The target is Regulation of enolase protein 1, from Saccharomyces cerevisiae.

Target sequence: MVESKNTELSQGTWLNKPKSVFQEAGKVTLETDEKTDFWRETFYGFTRDSGHFLGVETGSAFTAQVRVQGSYESLYDQAGIMVRIDDGHWLKAGIEISDGHAMLSSVLTNGKSDWSTAVYGGNARDFWLRVTVEKGVLRIQVSSDKKTWPLVRLAPFPTSDHYLVGPMACTPERGGLKVTFSEWSLTAPLGKALHDLS

Starting minibinder sequence: MTEAELRARIRQLQRGIAALERELARLQNELAQLIASGASGAEIERVRAQISVVKRLLTIGRNELAEKQEQLRQMQ

Predicted structure:
């Protein structure tokens, strides 16, 4: 029996597959499991590798882009993109709820986690993320209109012949965040200059 | 992970959580004193931001501790 779906996301492999997930052409809708998170060591040695991640395999350089729509309700609910080599080398980036505010949050882990956060002024329930990895550099951009892509973070990231990249969601305090990922694309790097926010 | 390694990890986690709980208590006391003294909104928000970070780290640590304690129960 042959099942045909969105080949980009349908070719992905789950890390910590959610108990509730529905995949259809071009979309993945999930509900998060309880107390899920990704974090490695920083300050107090704590490590969590229980977050949900649908990893699509790619080569040594890429641009990945996704639309994220979520019903954020609880403290630390988060959804976005993960880029992963292994349990010690990864990025998660997206919107995270903190104290009633939508925060643009990224955790870059190269052995240990490096956390960056800022207030997000756009619509937290409907946004786009773009991540580019090329020649040891990771670039994260966000968009509220799919036209302008402000830079969120630029960082070194280990080179690899292969990466996993795809949708990520966590709810550290509870389960039940409903998130839809759509408009997925995975291509060669866009090749845009750093100041070109298109 | 061996049972001995798991028990050592649990002790390490408990120490980290205790340190964060002490820091949270200190920050909450500082916040209360700033509010009572009529401190500026900027200083109050700075302390609230510190509290938020400590609380986030506590969530991470407490969740790992619960996971490791469950793993230990399953080995026994």
């Amino acid at each position: 029996m042959v099942e045909s779906k969105n080949t980009e996301l349908s070719q992905g492999t789950w890390l910590n597959k959610p108990k509730s997930v529905f995949q259809e052409a071009g979309k993945v809708t999930l509900e998060t499991d309880e107390k899920t998170d990704f974090w490695r060591e920083t300050f107090y040695g704590f490590t969590r590798d229980s977050g949900h991640f649908l990893g699509v395999e790619t080569g040594s350089a890429f641009t990945a882009q996704v639309r994220v729509q979520g019903s954020y309700e609880s403290l630390y609910d988060q959804a976005g993109i993960m880029v992963r080599i292994d349990d010690g080398h990864w990025l998660k980036a997206g919107i995270e709820i903190s104290d009633g505010h939508a925060m643009l949050s990224s955790v870059l882990t190269n052995g240990k986690s490096d956390w960056s956060t800022a207030v997000y002024g756009g619509n937290a329930r409907d946004f786009w993320l773009r991540v580019t990895v090329e020649k040891g550099v990771l670039r994260i951009q966000v968009s509220s209109d799919k036209k302008t892509w402000p830079l969120v973070r630029l960082a070194p990231f280990p080179t690899s012949d292969h990466y996993l990249v795809g949708p990520m969601a966590c709810t550290p305090e509870r389960g039940g965040l409903k998130v839809t990922f759509s408009e997925w694309s995975l291509t060669a790097p866009l090749g845009k200059a750093l100041h070109d926010l298109s | 992970m061996t049972e001995a390694e798991l028990r050592a990890r649990i002790r390490q986690l408990q120490r980290g959580i205790a340190a964060l709980e002490r820091e949270l208590a200190r920050l909450q006391n500082e916040l209360a004193q700033l509010i009572a003294s009529g401190a500026s909104g900027a200083e109050i928000e700075r302390v609230r931001a510190q509290i938020s970070v400590v609380k986030r780290l506590l969530t991470i640590g407490r969740n790992e501790l619960a996971e490791k304690q469950e793993q230990l129960r399953q080995m026994q």

All structures here, and all verdicts on whether binding rises, falls or holds, are computed rather than measured.

The first step is A19->M, in the binder's first helix. The mutant is expected to bind about as well as the starting design, our initial baseline. Alanine only grazes the target's Y44, and the longer methionine does no more, so A19 stays.

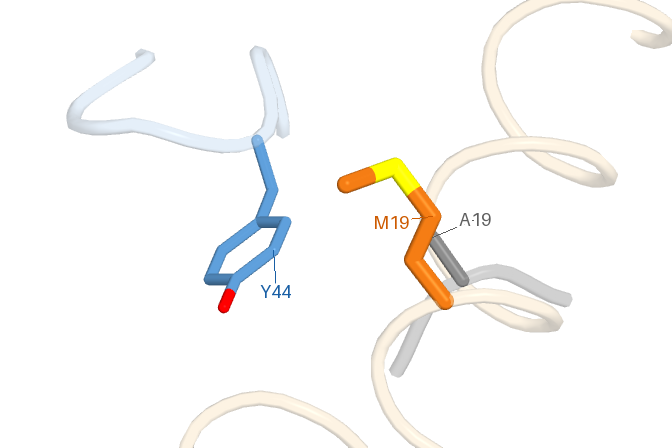
A19->M beside the target's Y44, with the old side chain in gray, the new one in orange and target residues in blue. Each close-up shows one of several predicted models, with close polar atoms joined by dashes; the text counts only contacts that most of the models share.

Carrying S52->T and L57->F in its second helix, the binder is predicted to be no stronger or weaker than the baseline. Threonine keeps serine's hydrogen bond to the target's D99 and trades the one to S98 for a backbone hydrogen bond with Y76. Phenylalanine rests against the target's W39 and Y44, as leucine does. Meanwhile, the binder's R56 and T59 lose some packing, which may offset any gain. Neither substitution is kept.

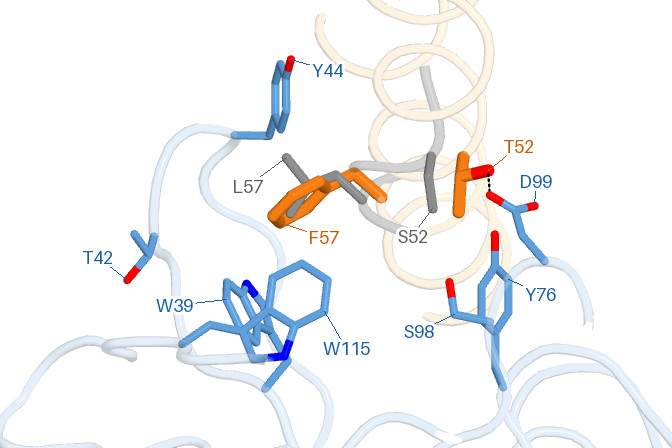
S52->T and L57->F among the target's W39, Y44, Y76, S98 and D99.

Next to be modeled is N63->Q, in the second helix, and it appears to impair binding. Both amides lie against the target's K35 and R48, but only asparagine forms a hydrogen bond to the backbone of P172. Glutamine's extra carbon probably carries the amide out of position. N63 stays.

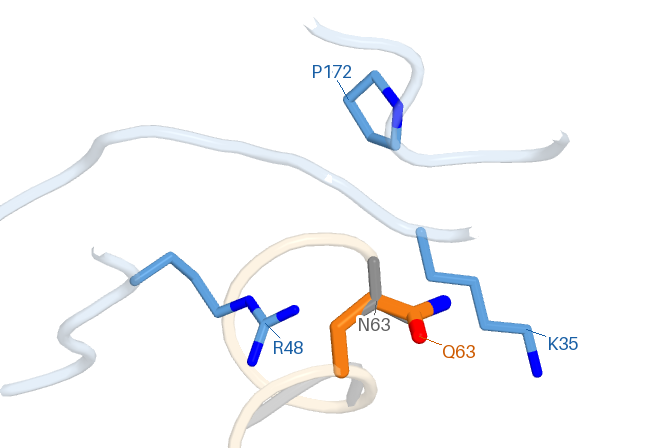
N63->Q with the target's K35, R48 and P172.

A mutant combining V53->L, R56->V, G61->V and N63->Q, all in the second helix, is expected to bind far less avidly than the baseline. It cannot be placed reliably on the target, so only the old contacts offer clues. The binder's R56 forms salt bridges with the target's D37 and E96 and lies against Y76 and W115. Short, uncharged valine cannot replace those bridges, which makes it a plausible culprit, though the substitutions cannot be separated. All are dropped.

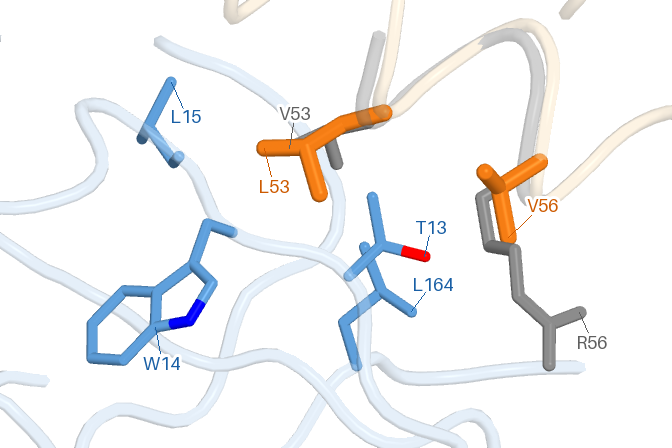
R56->V and V53->L, with the old binder overlaid on the new pose, near the target's T13, W14, L15 and L164.

With E64->Q, the binder is predicted to match the baseline. Either side chain sits against the target's T47 and hydrogen bonds to its backbone, suggesting that this second-helix position does not need a negative charge. The baseline keeps E64.

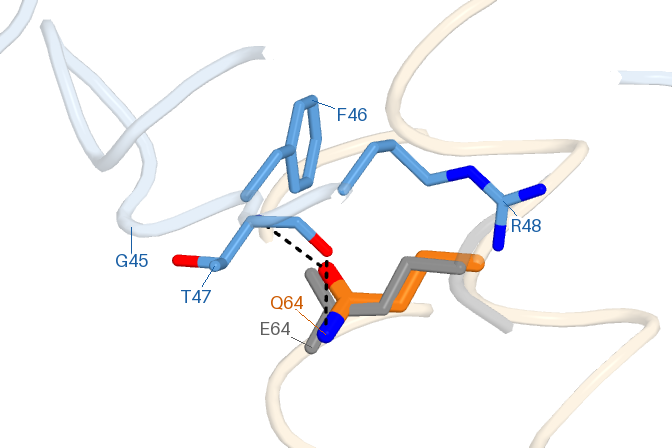
E64->Q alongside the target's G45, F46, T47 and R48.

The next step models I60->L with N63->Q, and the pair appears to impair binding severely. No trustworthy pose emerges. In the baseline, the binder's I60 nestles against the target's aromatic W39 and F46. The drop exceeds that of N63->Q alone, so leucine's different branching may fit poorly here, at least alongside glutamine. The pair is discarded.

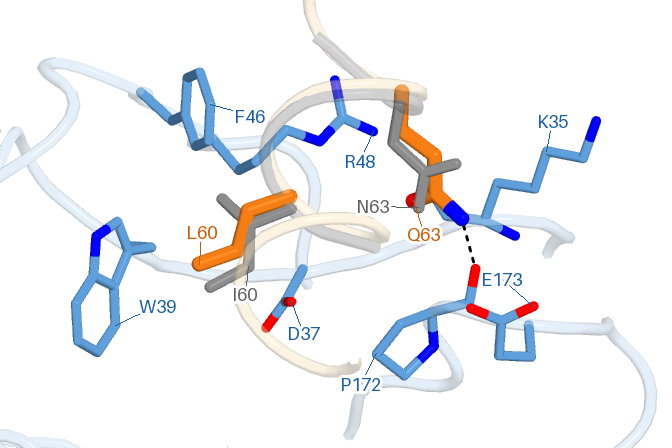
I60->L and N63->Q near the target's K35, W39, F46, R48 and P172.

The G16->F and E64->F mutant, altered in both helices, is expected to bind much as the baseline does. Where glycine hardly reaches the target's Y44 and F46, phenylalanine meets both. The ring at binder position 64 contacts the target's F46 and T47 but gives up the hydrogen bond to T47, and the binder's L57 loses the target's Y44. Gains, including a salt bridge from the binder's K55 to the target's D99, may simply balance losses. Neither substitution is retained.

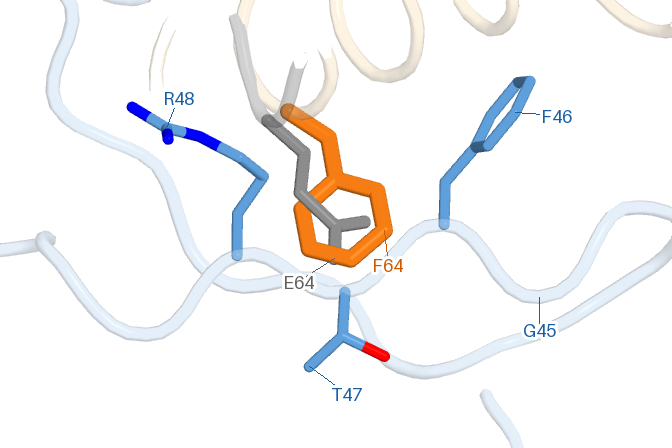
E64->F beside the target's G45, F46, T47 and R48.

Carrying I60->W, N63->I, E64->Y and E67->D, the design is predicted to be a far weaker binder than the baseline. Its position on the target is uncertain. This stretch of the second helix normally meets the target's W39 and F46, hydrogen bonds to the backbones of P172 and T47, and forms a salt bridge with R48. Adding bulk while replacing the polar groups may disrupt too much at once. The baseline stands.

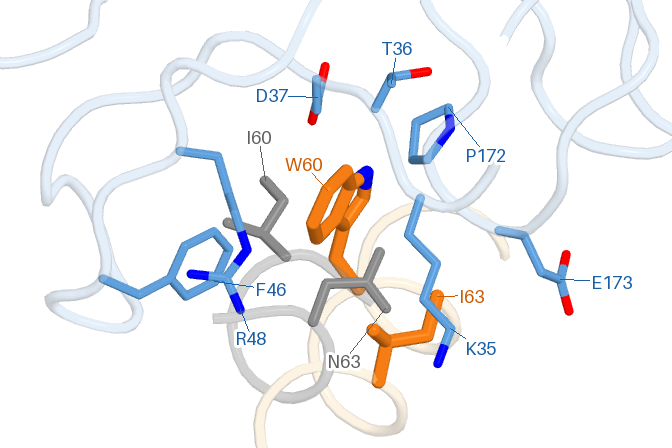
I60->W and N63->I with the target's K35, D37, F46, R48 and P172.

What is modeled now is L57->F alone, and it appears to enhance binding. Its partners on the target remain W39 and Y44, but a broad, flat ring probably covers these aromatic side chains better than leucine does. The contacts do not settle why the same substitution brings no predicted gain when paired with S52->T. F57 enters the baseline.

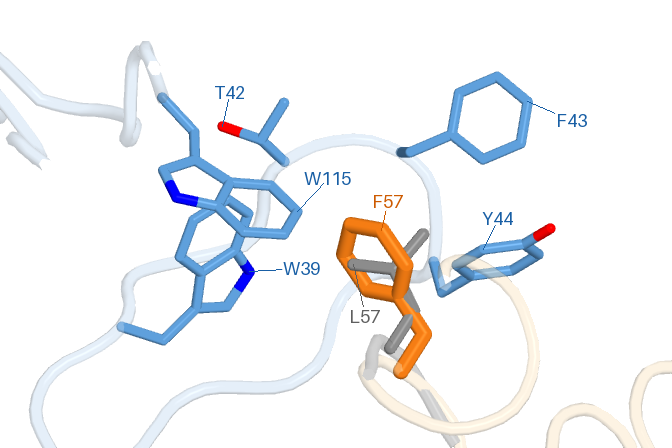
L57->F among the target's W39, Y44 and W115.

The mutant with G16->A, A49->R, I60->M and A66->E is expected to bind more avidly than this baseline. In the first helix, alanine puts a methyl group against the target's F46. In the second, flexible methionine keeps the target's W39 and F46 and also reaches R48, while glutamate forms a salt bridge with the target's K35. The binder's R49 finds no lasting partner in this model. Some contacts with the target's Y76 and S98 are lost, and no single substitution can claim the gain. All four are carried forward.

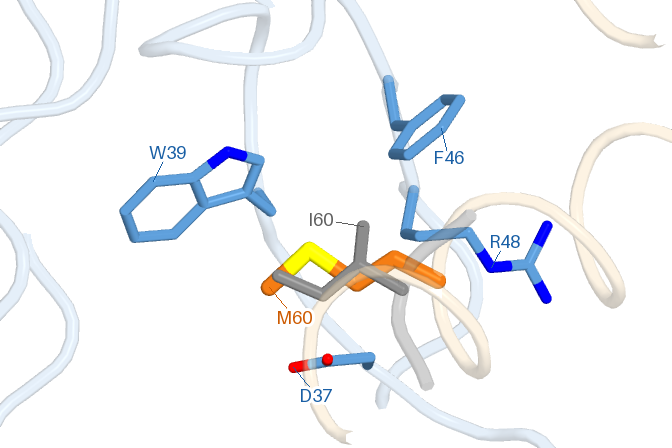
I60->M with the target's D37, W39, F46 and R48.

With L6->V and the reversion M60->I, predicted binding is about the same as the baseline's. Binder position 6, in the first helix, has no consistent contact either way. Isoleucine gives up the target's R48 but still covers W39 and F46, which suggests that methionine is not essential to the previous gain. L6 and M60 remain.

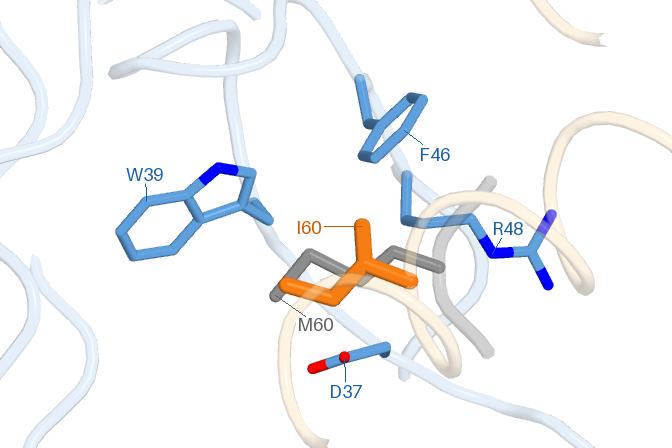
M60->I with the target's D37, W39, F46 and R48.

Modeled together, S52->T and T59->I appear to enhance binding slightly. The binder's T52 exchanges serine's hydrogen bond to the target's D99 for packing against D99 and Y76, plus a backbone hydrogen bond with Y76. Isoleucine cannot keep threonine's hydrogen bond to the target's E173, but it still touches P172 and E173 and adds Y76. More nonpolar surface around that tyrosine may outweigh the lost polar contacts. Both substitutions join the baseline.

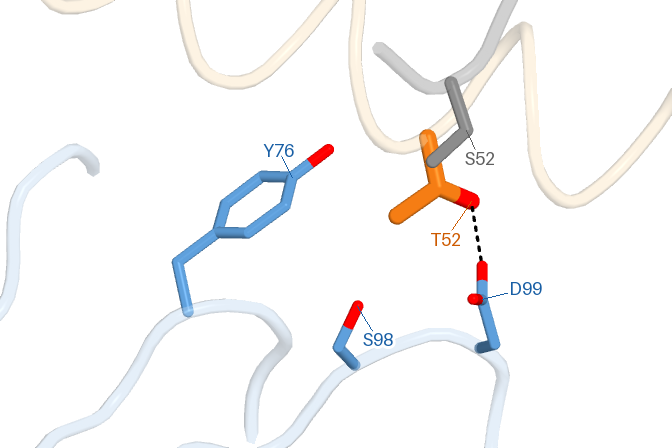
S52->T beside the target's Y76, S98 and D99.

The V53->F mutant is expected to bind slightly more avidly than the baseline. By now, valine at this second-helix position has no dependable contact with the target. Phenylalanine reaches the target's W115, and the meeting of aromatic rings is a likely source of the gain. The binder's T52 also picks up the target's L75, although its F57 slips away from the target's F46. F53 is kept.

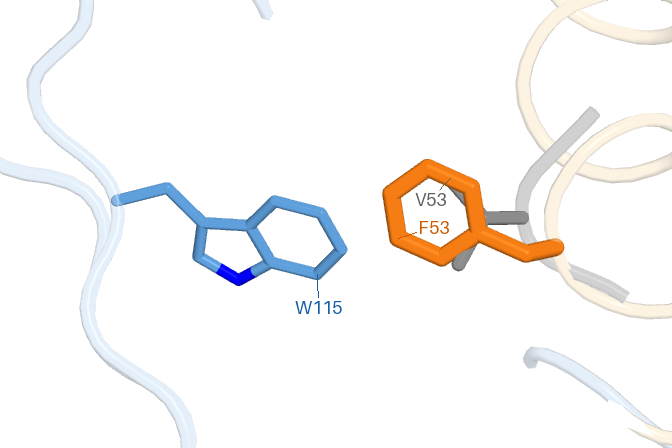
V53->F next to the target's W115.

Carrying R9->L, L20->M, R49->N and K55->F, the binder is predicted to be weaker than the baseline. In the first helix, leucine loses arginine's hydrogen bond to the backbone of the target's G45, while methionine preserves contact with Y44 and F46. The binder's R49 has by now acquired a salt bridge to the target's D99 and a hydrogen bond to H101, and asparagine makes neither. The bridge from the binder's R56 to the target's D37 also disappears. These polar losses probably outweigh the new phenylalanine's contact with the target's Y76, and the set is dropped.

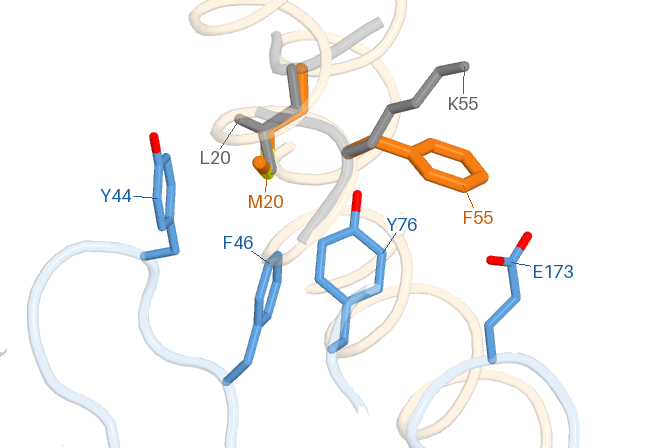
L20->M and K55->F with the target's Y44, F46, Y76 and E173.

Here the modeled substitution is K55->W, and it appears to leave binding unaffected. Lysine only brushes the target's Y76, whereas tryptophan lies against Y76 and E173 and hydrogen bonds to the latter. The contacts do not explain why this brings no benefit. K55 stays.

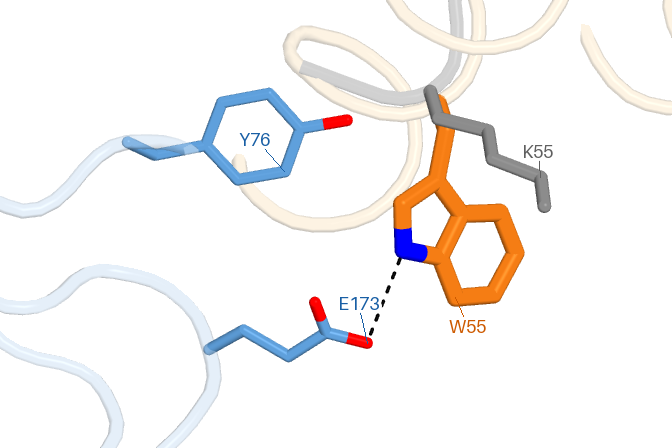
K55->W beside the target's Y76 and E173.

The T52->W mutant is expected to bind about as well as the baseline. Tryptophan preserves threonine's contacts with the target's L75 and Y76 and extends to S98, forming a hydrogen bond. The binder's own R48 also gains a salt bridge with the target's D99. There seems to be room for a large ring here but little reward for it, so T52 remains.

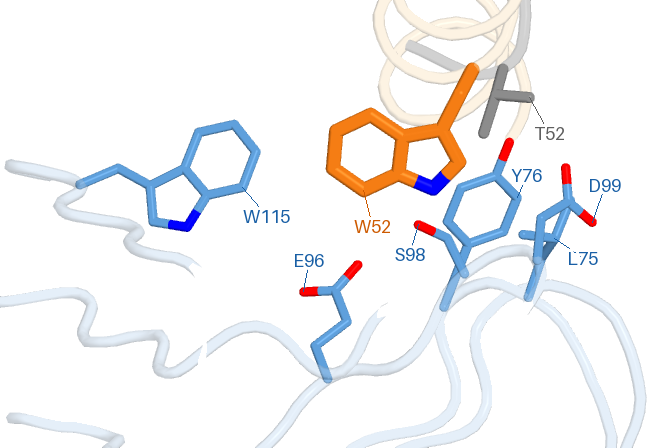
T52->W among the target's L75, Y76, S98 and D99.

With N63->W, the design is predicted to be a weaker binder than the baseline. Tryptophan still touches the target's K35 and hydrogen bonds to the backbone of P172, but it loses R48. Farther off, the binder's T52 loses the target's L75. Since glutamine has the opposite problem, keeping the target's R48 but losing the bond to P172, compact asparagine may be sized to serve both. N63 is retained.

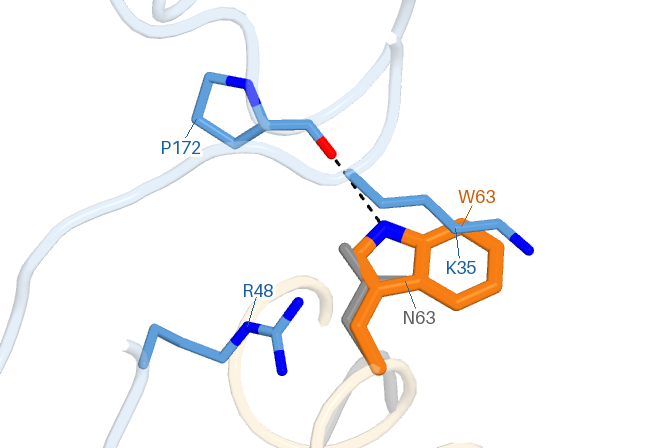
N63->W with the target's K35, R48 and P172.

This step models K55->I, M60->I, E64->N and E66->Q, which together appear to impair binding. The binder's I55 gains the target's Y76, its I60 gives up the target's R48, and its N64 keeps the hydrogen bond to the target's T47. Glutamine reduces the salt bridge with the target's K35 to a hydrogen bond. Since binder positions 55, 60 and 64 tolerate changes in other steps, the lost charge pair is a reasonable suspect, though it is not tested alone. None is adopted.

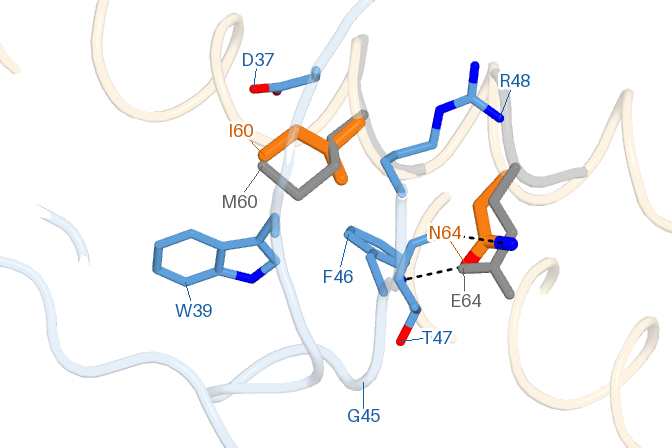
M60->I and E64->N near the target's W39, F46, T47 and R48.

The mutant bearing R9->L, T52->S, F57->M and M60->I is expected to bind far less avidly than the baseline. Leucine drops the hydrogen bond to the target's G45, and serine leaves the target's L75 and Y76 for a hydrogen bond to D99. Methionine retains the target's W39 and Y44 but not W115, while isoleucine again misses R48. Losses spread along the interface probably add up, and the baseline is unchanged.

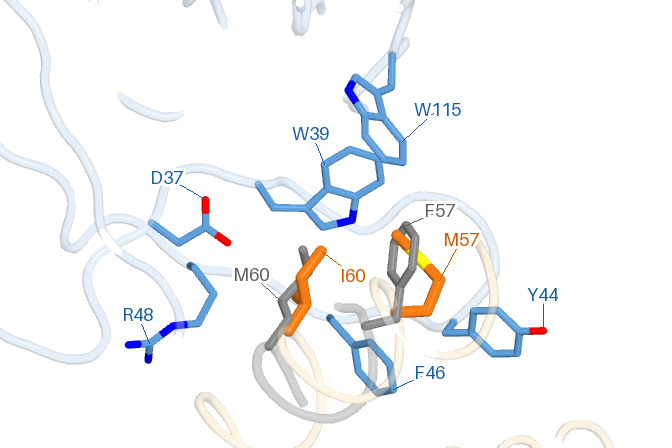
F57->M and M60->I among the target's W39, Y44, F46, R48 and W115.

The best design overall is the baseline reached with V53->F. It carries G16->A, A49->R, S52->T, V53->F, L57->F, T59->I, I60->M and A66->E, and it is predicted to bind far better than the start, with a confidently modeled interface.

Final sequence: MTEAELRARIRQLQRAIAALERELARLQNELAQLIASGASGAEIERVRRQITFVKRFLIMGRNELEEKQEQLRQMQ

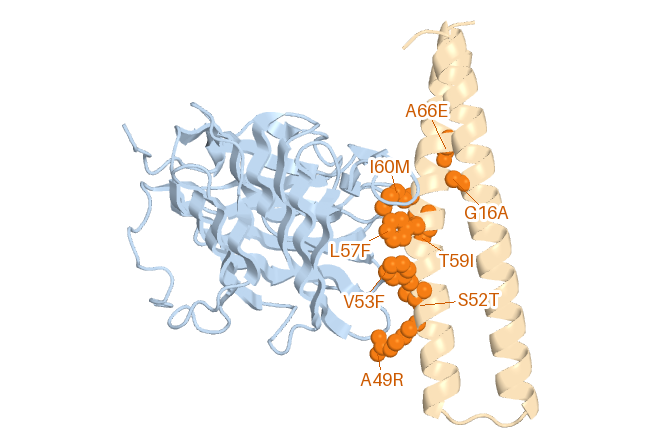
The final complex, with the target in pale blue, the binder in pale orange and the side chains that differ from the start as orange spheres.

For this target, the predictions favor a binder that covers the exposed aromatic residues with well-fitted nonpolar side chains. The clearest evidence is for phenylalanine at binder positions 57 and 53, facing the target's W39, Y44 and W115, since each helps as a single substitution, the latter slightly. Methionine or isoleucine at binder position 60 suits the target's W39 and F46. The binder's T52 and I59 flank the target's Y76 and help slightly as a pair, while its L13, A16, I17 and L20 gather around the target's F46.

Around that patch, the favored designs match the target's charges. They pair binder R56 with target D37 and E96, binder R49 with target D99, binder E66 with target K35, and binder E67 with target R48. They also hydrogen bond to the target's backbone through the binder's R9, N63 and E64. Of these polar positions, 63 has the most direct support, with asparagine preferred to both glutamine and tryptophan, whereas 64 is tolerant.

The predictions argue against enlarging the binder's N63, and against combinations that remove its salt bridges or put leucine or tryptophan at position 60, though blame within those combinations is uncertain. They also give little reason to add bulk for its own sake: methionine at binder position 19 and tryptophan at 52 or 55 leave computed binding about where it is, even when they touch more of the target.